# Mutating a nanobody against a uracil-DNA glycosylase-like protein

The nanobody covers a largely hydrophobic surface made of a β-strand and the helices and loops around it. This surface belongs to a uracil-DNA glycosylase-like domain-containing protein from Prevotellaceae, and the sequence here may be just one domain of it.

Target: MPTEVCEALDKYQPEYVVVWGKRLWDKMPGERWQDGEPIVVDGCSTATGAYLLNNGRRVKTMAVNHPSVGYSWDYWYRVLEKFFLH

Starting nanobody: EVQLVESGGGVVQPGGSLRLSCAASGFTLDNTILYWYRQAAGIERELIARIFDDGGTYYVDSVKGRFTISRDNSENTMYLQMNSLRAEDTGLYYCAALHEFSSLGILLYYWGQGTLVTVSS

The two are predicted to dock like this:
């Protein structure tokens, strides 16, 4: 899993990565990772960072938590819009 | 290699129409959210339309009723039909894709290169 993620990123060279859910986020590899600036929407902070790819590019990465009682998809779409433009 | 390639941009008079295409290669549009953005000179890129894998759509107010986003997964292509064009629609138009690379919940996001639309009287 962790090695497969980095290999996939090297192969596909995406502009951004979005990880669906805290459980998967906690299992993401620490290798090649660098913390970045959080995204703040409605006073709530979402952690971001980047993976260093084998060609020297950095690909920005964040997680979306699964919506639960009290959360909305509108909030997460606004976080993602900020992330993709940043 | 993954690519998104926009086409169909050009020069058009106010009130005219254009149809933009965004052809994807290196992945299929299944399980993919697709976007159109535009960027006018001197301002940041803005989202204008989004289409989900189930066909649900979203438009910003400034284009609602004039622009239609659509997708043809069998041609691996997304479209933007632009009607009743105005001078303020001038800009560089980009497609983007958020594609689930596996069933594990890891999604990859890609930008296209852009196609220029000029609405000039």
């Amino acid at each position: 899993m962790p090695t497969e993620v980095c290999e996939a990123l090297d192969k596909y060279q995406p502009e951004y990565v979005v990880v669906w859910g805290k459980r998967l986020w906690d299992k993401m590899p620490g290798e090649r990772w660098q913390d970045g600036e959080p995204i703040v929407v409605d006073g709530c902070s979402t952690a971001t960072g980047a993976y260093l790819l084998n060609n020297g590019r950095r690909v920005k990465t964040m997680a979306v938590n699964h919506p639960s009682v009290g959360y909305s998809w509108d909030y997460w779409y606004r976080v993602l819009e900020k992330f993709f433009l940043h | 290699e993954v690519q998104l390639v926009e086409s169909g941009g050009g020069v058009v008079q106010p009130g005219g129409s254009l149809r933009l295409s965004c052809a994807a290669s290196g992945f299929t549009l299944d399980n993919t959210i697709l976007y159109w953005y535009r960027q006018a000179a001197g301002i940041e890129r803005e989202l204008i339309a989004r289409i989900f894998d189930d066909g649900g759509t979203y438009y910003v107010d400034s284009v609602k009723g004039r622009f239609t986003i659509s997708r043809d997964n069998s041609e691996n292509t997304m479209y933007l039909q632009m009607n009743s064009l105005r001078a303020e629609d001038t800009g560089l138009y980009y497609c983007a894709a958020l594609h689930e690379f596996s069933s594990l919940g890891i999604l990859l996001y890609y930008w296209g290169q852009g196609t220029l639309v000029t609405v000039s009287s």

All structures and binding effects described here are computed, not measured.

The nanobody's CDR3 loop pairs backbone to backbone with the target strand from Glu15 to Trp20, while CDR2 and framework residues meet the target helix bearing Tyr77, Glu81 and Leu85. Each round mutates the parent, the best nanobody so far, and mutations carry forward only where stated.

## Round 1: Leu107Phe

What does an aromatic ring do at this CDR3 position? Predicted binding is improved. Phe107 keeps the backbone hydrogen bond to target Val18 and the contact with Trp20, but gives up packing against Val18. Binder Ile106 also reaches target Leu24, which may contribute. Leu107Phe carries forward.

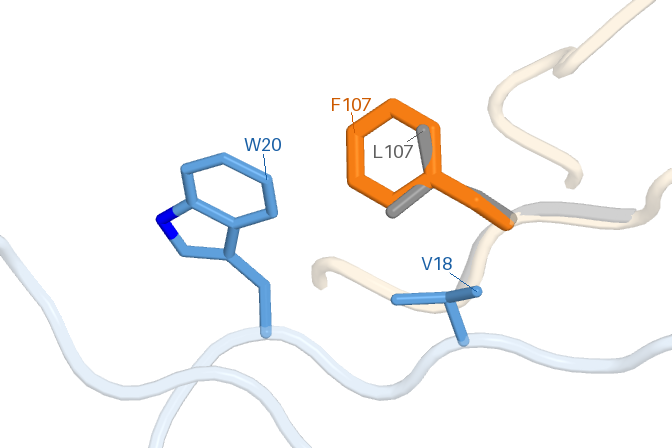
Leu107Phe is shown with the old side chain in gray, the new in orange, and target Val18 and Trp20 in blue. The close-ups each come from a single predicted structure, whose polar contacts are dashed; the text follows the consensus of the predictions, so the two can differ.

## Round 2: Tyr35Phe, Phe101Ser, Leu104Met, Tyr110Glu

How do one CDR1 and three CDR3 mutations fare together? Computed binding goes down sharply, and the variant cannot be placed reliably. In the parent, Phe101 touches target Ala8 and Tyr12, and Tyr110 touches Tyr12 and Pro14. Replacing both rings with polar groups may be costly, though no mutation is isolated.

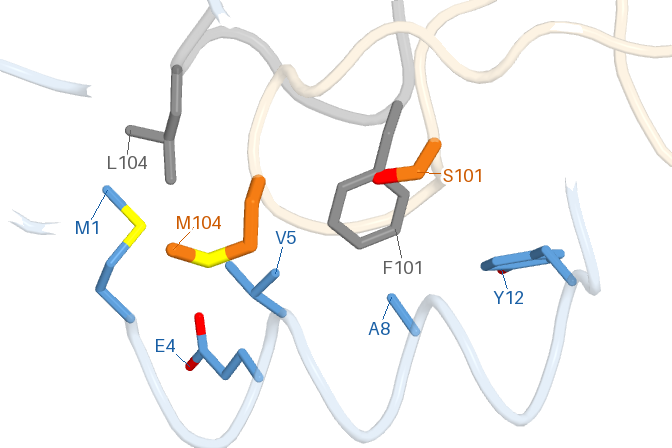
Leu104Met and Phe101Ser are overlaid on the parent's pose near target Met1, Ala8 and Tyr12.

## Round 3: Gly105Asn

What follows when this CDR3 glycine gains a side chain? The variant underperforms in silico. Asn105 retains the backbone hydrogen bond with target Trp20 and adds packing against it, so the contacts do not explain the loss.

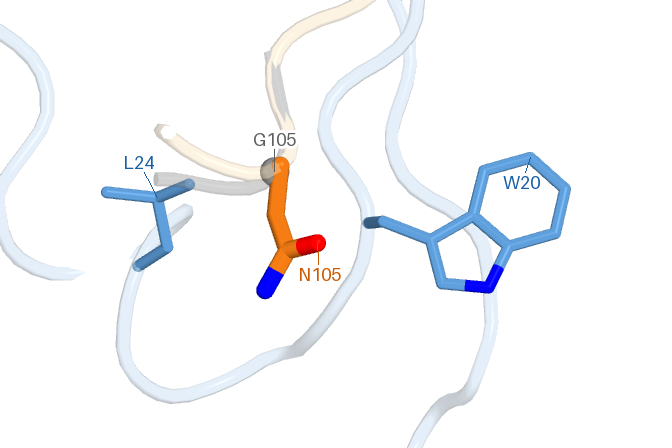
Gly105Asn appears beside target Trp20 and Leu24.

## Round 4: Leu108Val

Does shortening this CDR3 leucine matter? It is predicted to weaken binding greatly. Leu108 nestles among target Tyr12, Pro14 and Val17, whereas the valine variant has no dependable placement. Valine may be too short to fill that hydrophobic pocket.

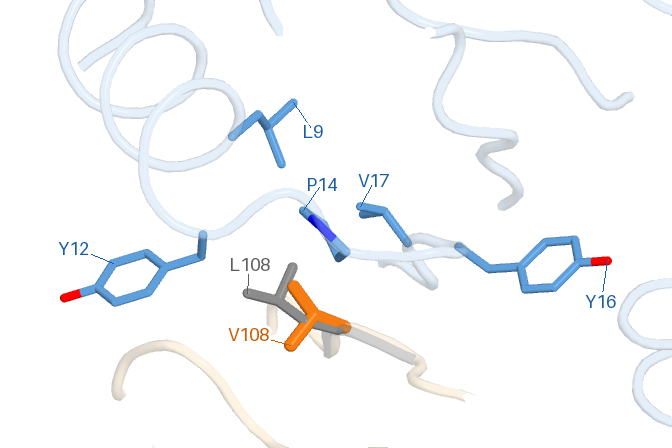
Leu108Val is drawn with target Tyr12, Pro14 and Val17.

## Round 5: Tyr35Asn, Arg50Ile, Leu104Gln, Tyr110Ala

What comes of mutating all three CDRs? The result is far inferior by the score, and its binding geometry is uncertain. The mutations remove the charge that pairs binder Arg50 with target Glu81 and the Tyr110 ring that meets target Tyr12 and Pro14. Any of the four could contribute.

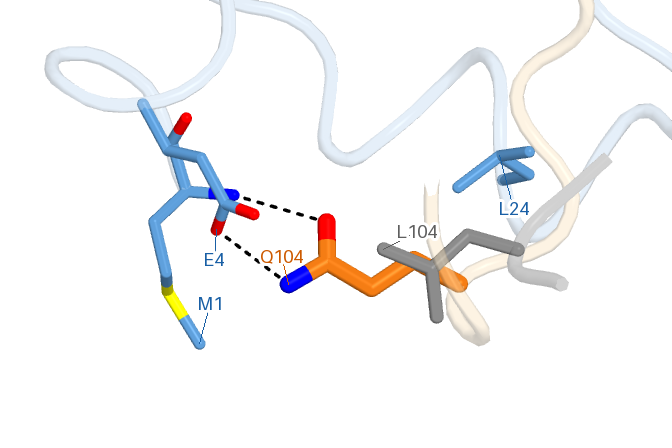
Leu104Gln is shown near target Met1, Glu4 and Leu24.

## Round 6: Leu108Ile

How does leucine's isomer compare? Predicted binding is greatly reduced, and no reliable arrangement replaces leucine's contacts with target Tyr12, Pro14 and Val17. Since size is unchanged, shape probably matters: isoleucine, like valine, branches right next to the backbone.

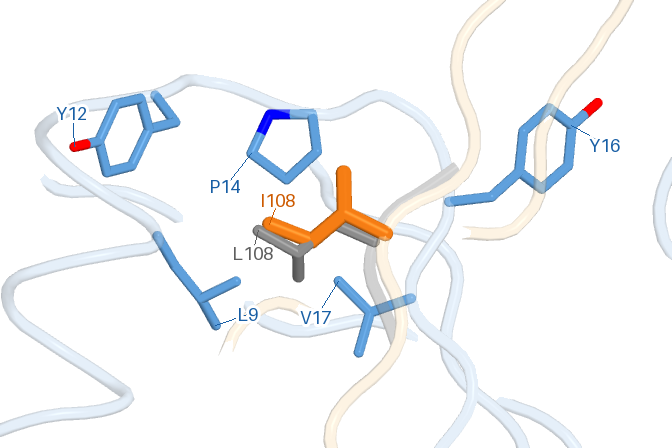
Leu108Ile appears with target Tyr12, Pro14 and Val17.

## Round 7: Arg50Trp

What if a large ring replaces this CDR2 charge? Computed binding goes down steeply. Trp50 still meets target Tyr77 but cannot form the salt bridge with Glu81. Binder Leu47 and Leu98 also lose target Glu81 and Phe84, respectively, suggesting a wider disturbance along the helix.

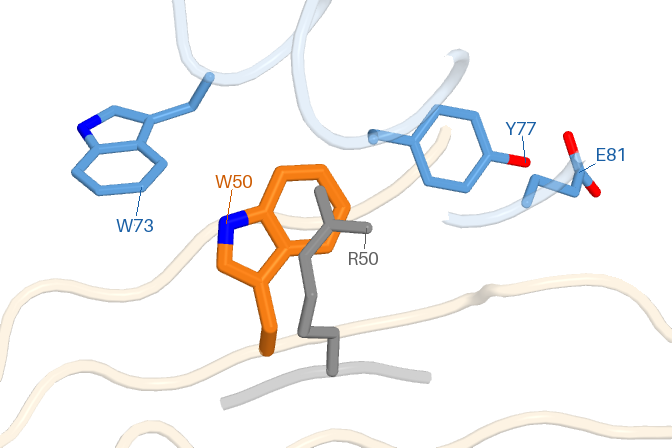
Arg50Trp is drawn beside target Trp73, Tyr77 and Glu81.

## Round 8: Phe52Val

What is the effect of shrinking this CDR2 side chain? Predicted binding is essentially unchanged. Phe52 rests against target Tyr77, which valine only grazes. A new contact between binder Tyr35 and target Phe84 may compensate.

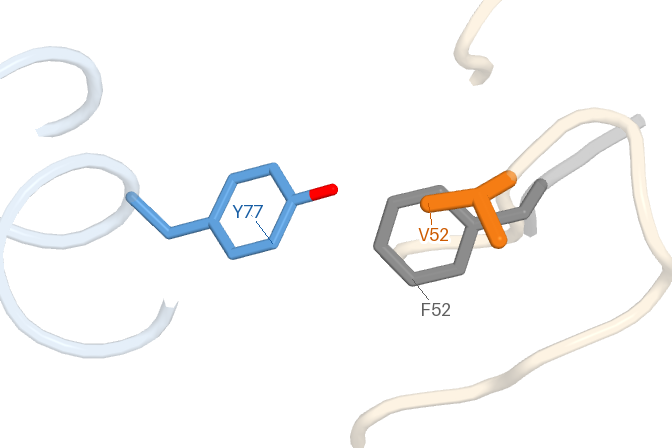
Phe52Val is shown next to target Tyr77.

## Round 9: Gly105Phe

How does a ring fare in place of the CDR3 glycine? It underperforms by a wide margin in silico, although the backbone hydrogen bond to target Trp20 survives. Together with the asparagine result, this suggests that the loop needs glycine's small size or backbone freedom.

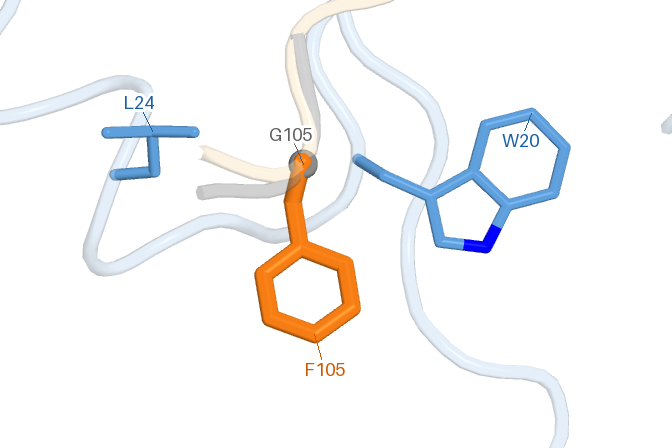
Gly105Phe appears near target Trp20 and Leu24.

## Round 10: Asp53Ser, Phe101Leu, Ser102Pro, Phe107Met

What do these CDR2 and CDR3 mutations add up to? Computed binding stays about level. Leu101 keeps target Tyr12 but loses Ala8, while Met107 keeps its backbone bond and lies against both Val18 and Trp20 of the target. Binder positions 53 and 102 make no lasting contact before or after. Gains and losses may cancel.

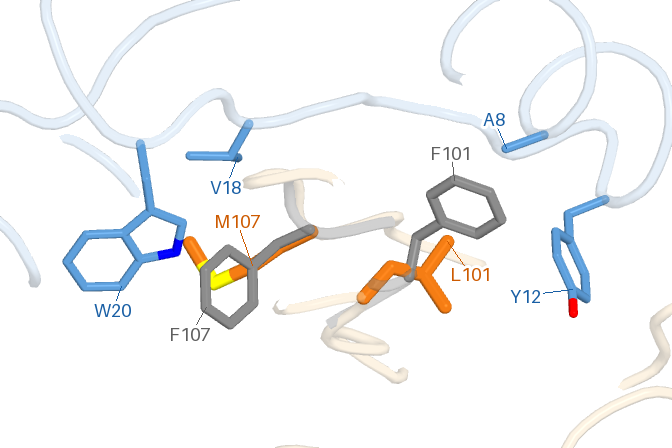
Phe107Met and Phe101Leu are drawn with target Ala8, Tyr12, Val18 and Trp20.

## Round 11: Tyr109Phe

Does removing a CDR3 hydroxyl make a difference? The variant outperforms the parent in silico. Phe109 preserves the backbone bonds to target Glu15 and Tyr16 and the packing against Tyr16 and Phe84. Binder Arg45 and Trp111 now touch target Leu85, and Trp111 also reaches Phe84, so the less polar ring may let the framework settle closer. Tyr109Phe carries forward.

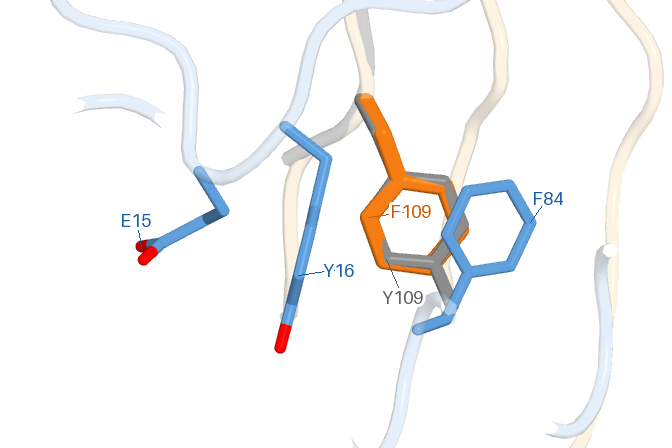
Tyr109Phe is shown among target Glu15, Tyr16 and Phe84.

## Round 12: Asp53Asn, Thr57Ile, Ser102Arg, Leu108Phe

How do two mutations each in CDR2 and CDR3 perform? They are predicted to strengthen binding. Arg102 forms a salt bridge with target Glu4, where serine had no stable partner. Phe108 keeps leucine's contacts and adds target Ala8 and Leu9, while binder positions 53 and 57 remain unengaged. Either CDR3 mutation could help, but neither is tested alone. All four carry forward.

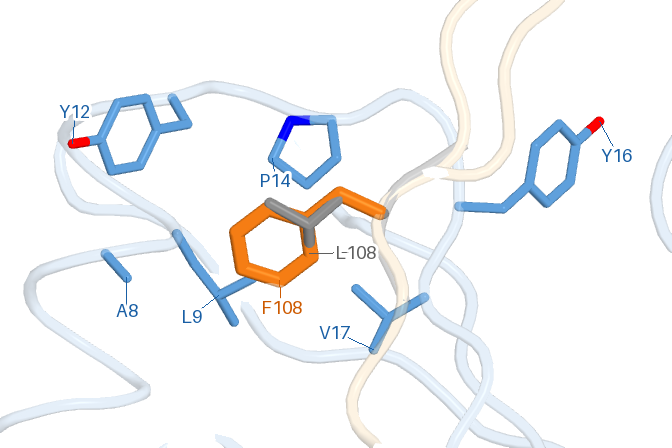
Leu108Phe appears with target Ala8, Leu9, Tyr12, Pro14 and Val17.

## Round 13: Phe52Thr

What happens with a small polar residue here in CDR2? The variant is about equal to the parent by the score. Thr52 only brushes target Tyr77, suggesting that the ring's fuller contact contributes little.

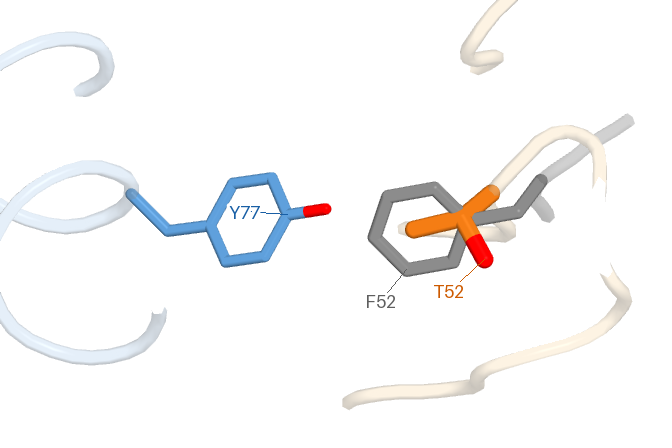
Phe52Thr is drawn beside target Tyr77.

## Round 14: Phe109Pro

What does proline do at this CDR3 position? Predicted binding is sharply reduced, with no trustworthy placement. Phe109 hydrogen-bonds to the backbone of target Glu15 and Tyr16. Proline lacks an amide hydrogen, so it probably disrupts that pairing as well as removing the ring that meets target Phe84.

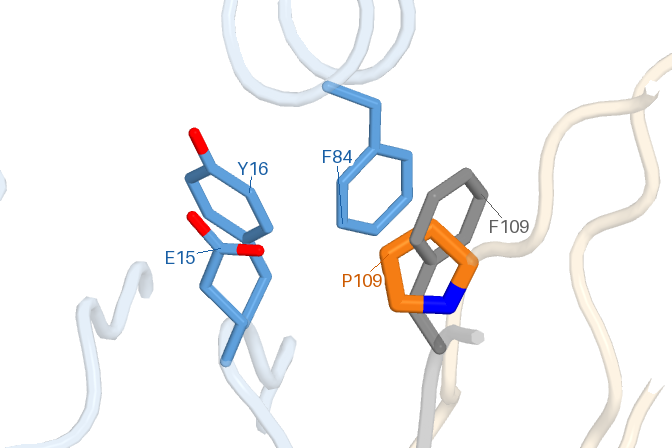
Phe109Pro is shown with target Glu15, Tyr16 and Phe84.

## Round 15: Phe52Leu

How does leucine compare with the CDR2 phenylalanine? Predicted binding is effectively unchanged. Leu52 maintains the contact with target Tyr77 yet fares much like valine and threonine, so the position appears tolerant.

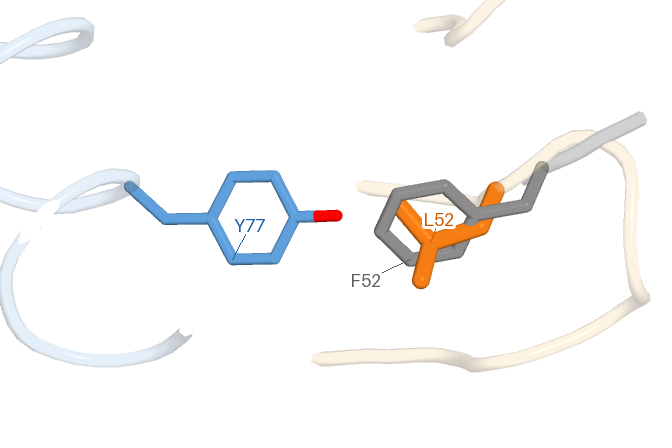
Phe52Leu appears next to target Tyr77.

## Round 16: Arg50Gly

What if this CDR2 side chain is removed? Computed binding goes down markedly. In this parent Arg50 only skims target Tyr77, and glycine makes no lasting contact. However, binder Tyr37, Leu47 and Phe52 lose target Leu85, Glu81 and Tyr77, respectively. Arginine may therefore support this whole face, even without a steady salt bridge.

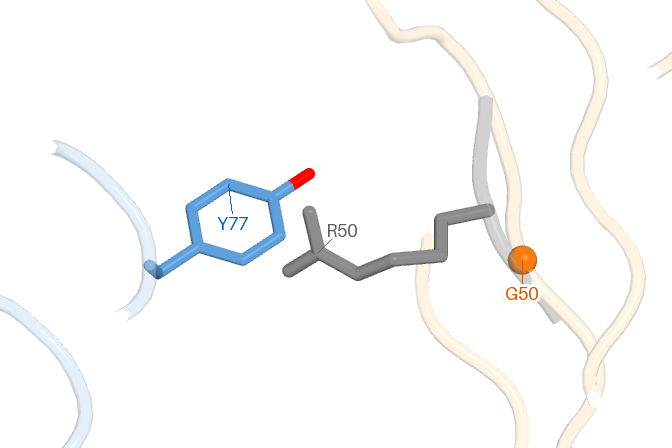
Arg50Gly is drawn near target Tyr77.

## Round 17: Phe108Val

How does valine fare at this CDR3 position in the current parent? It is far inferior by the score. Val108 holds target Pro14 and Val17 but loses Ala8, Leu9 and Tyr12, and binder Arg102 loses its salt bridge. An underfilled pocket is again a plausible cause.

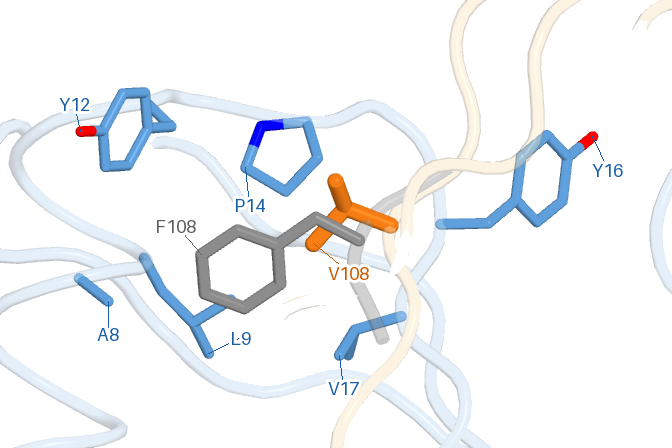
Phe108Val is shown among target Ala8, Leu9, Tyr12, Pro14 and Val17.

## Round 18: Phe101Leu, Arg102Leu, Gly105Thr, Phe109Leu

What results from these four CDR3 mutations? The variant underperforms heavily in silico. Leu102 cannot form the salt bridge to target Glu4, and Leu101 trades Glu4 for target Tyr12. Leu109 keeps its partners, and Thr105 adds a hydrogen bond to the backbone of target Trp20. Losing the glycine or the charge may be responsible, but the effects cannot be separated.

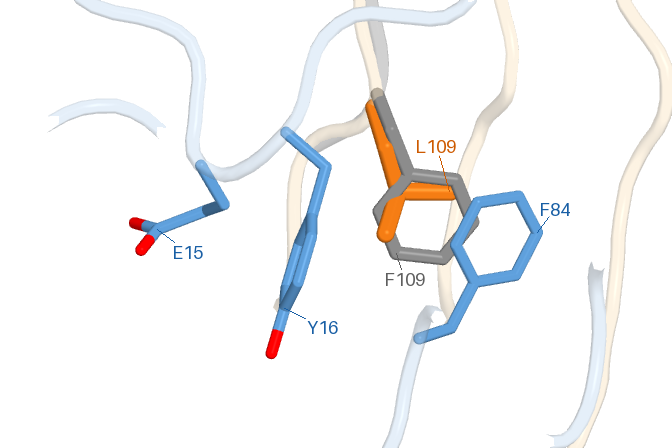
Phe109Leu appears beside target Glu15, Tyr16 and Phe84.

## Round 19: Phe52Glu, Gly105Ile, Ile106Met, Phe109Val

How does an acid in CDR2 combine with three CDR3 mutations? The set is predicted to weaken binding severely, leaving no well-defined complex. In the parent, Gly105 and Phe109 pair with the target strand, Ile106 meets target Leu24 and Met28, and Phe52 meets target Tyr77. Earlier rounds make the glycine replacement a suspect, though not the only one.

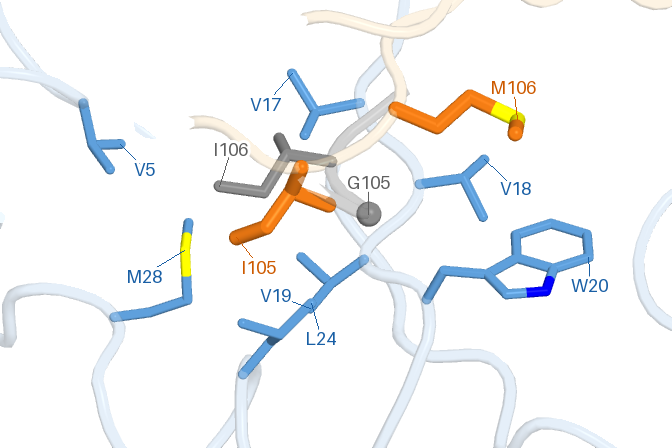
Ile106Met and Gly105Ile are drawn with target Trp20, Leu24 and Met28.

## The resulting design

The best design comes from round 12 and is far superior to the start by the score, with a confidently predicted interface. It carries Asp53Asn, Thr57Ile, Ser102Arg, Leu107Phe, Leu108Phe and Tyr109Phe.

Final nanobody: EVQLVESGGGVVQPGGSLRLSCAASGFTLDNTILYWYRQAAGIERELIARIFNDGGIYYVDSVKGRFTISRDNSENTMYLQMNSLRAEDTGLYYCAALHEFRSLGIFFFYWGQGTLVTVSS

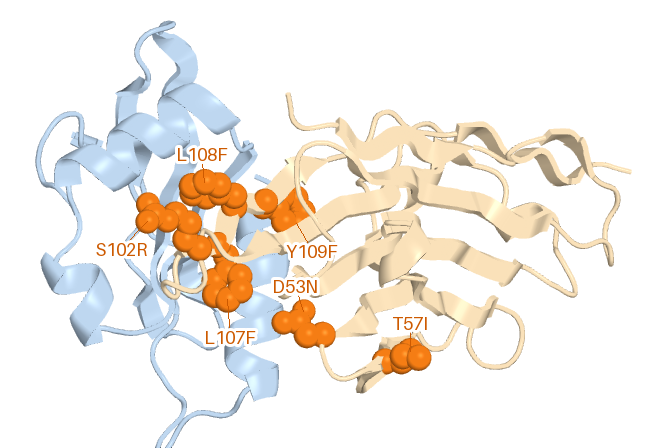
The whole complex shows the target in pale blue, the nanobody in pale orange, and the mutated side chains as orange spheres.

## What this target wants from a binder

The predictions favor a CDR3 that pairs with the target strand through the backbone of binder positions 105, 107 and 109. They prefer glycine at 105 and phenylalanine at 107 and 109, against the target's aromatic Trp20, Tyr16 and Phe84. Binder position 108 suits leucine or phenylalanine, with the ring reaching more of the pocket between helix and strand. Arg102 complements target Glu4, although its individual value is untested.

In CDR2, the predictions favor keeping Arg50, while position 52 accepts several smaller side chains. They argue against adding a side chain at 105, valine or isoleucine at 108, proline at 109, and tryptophan or glycine at 50.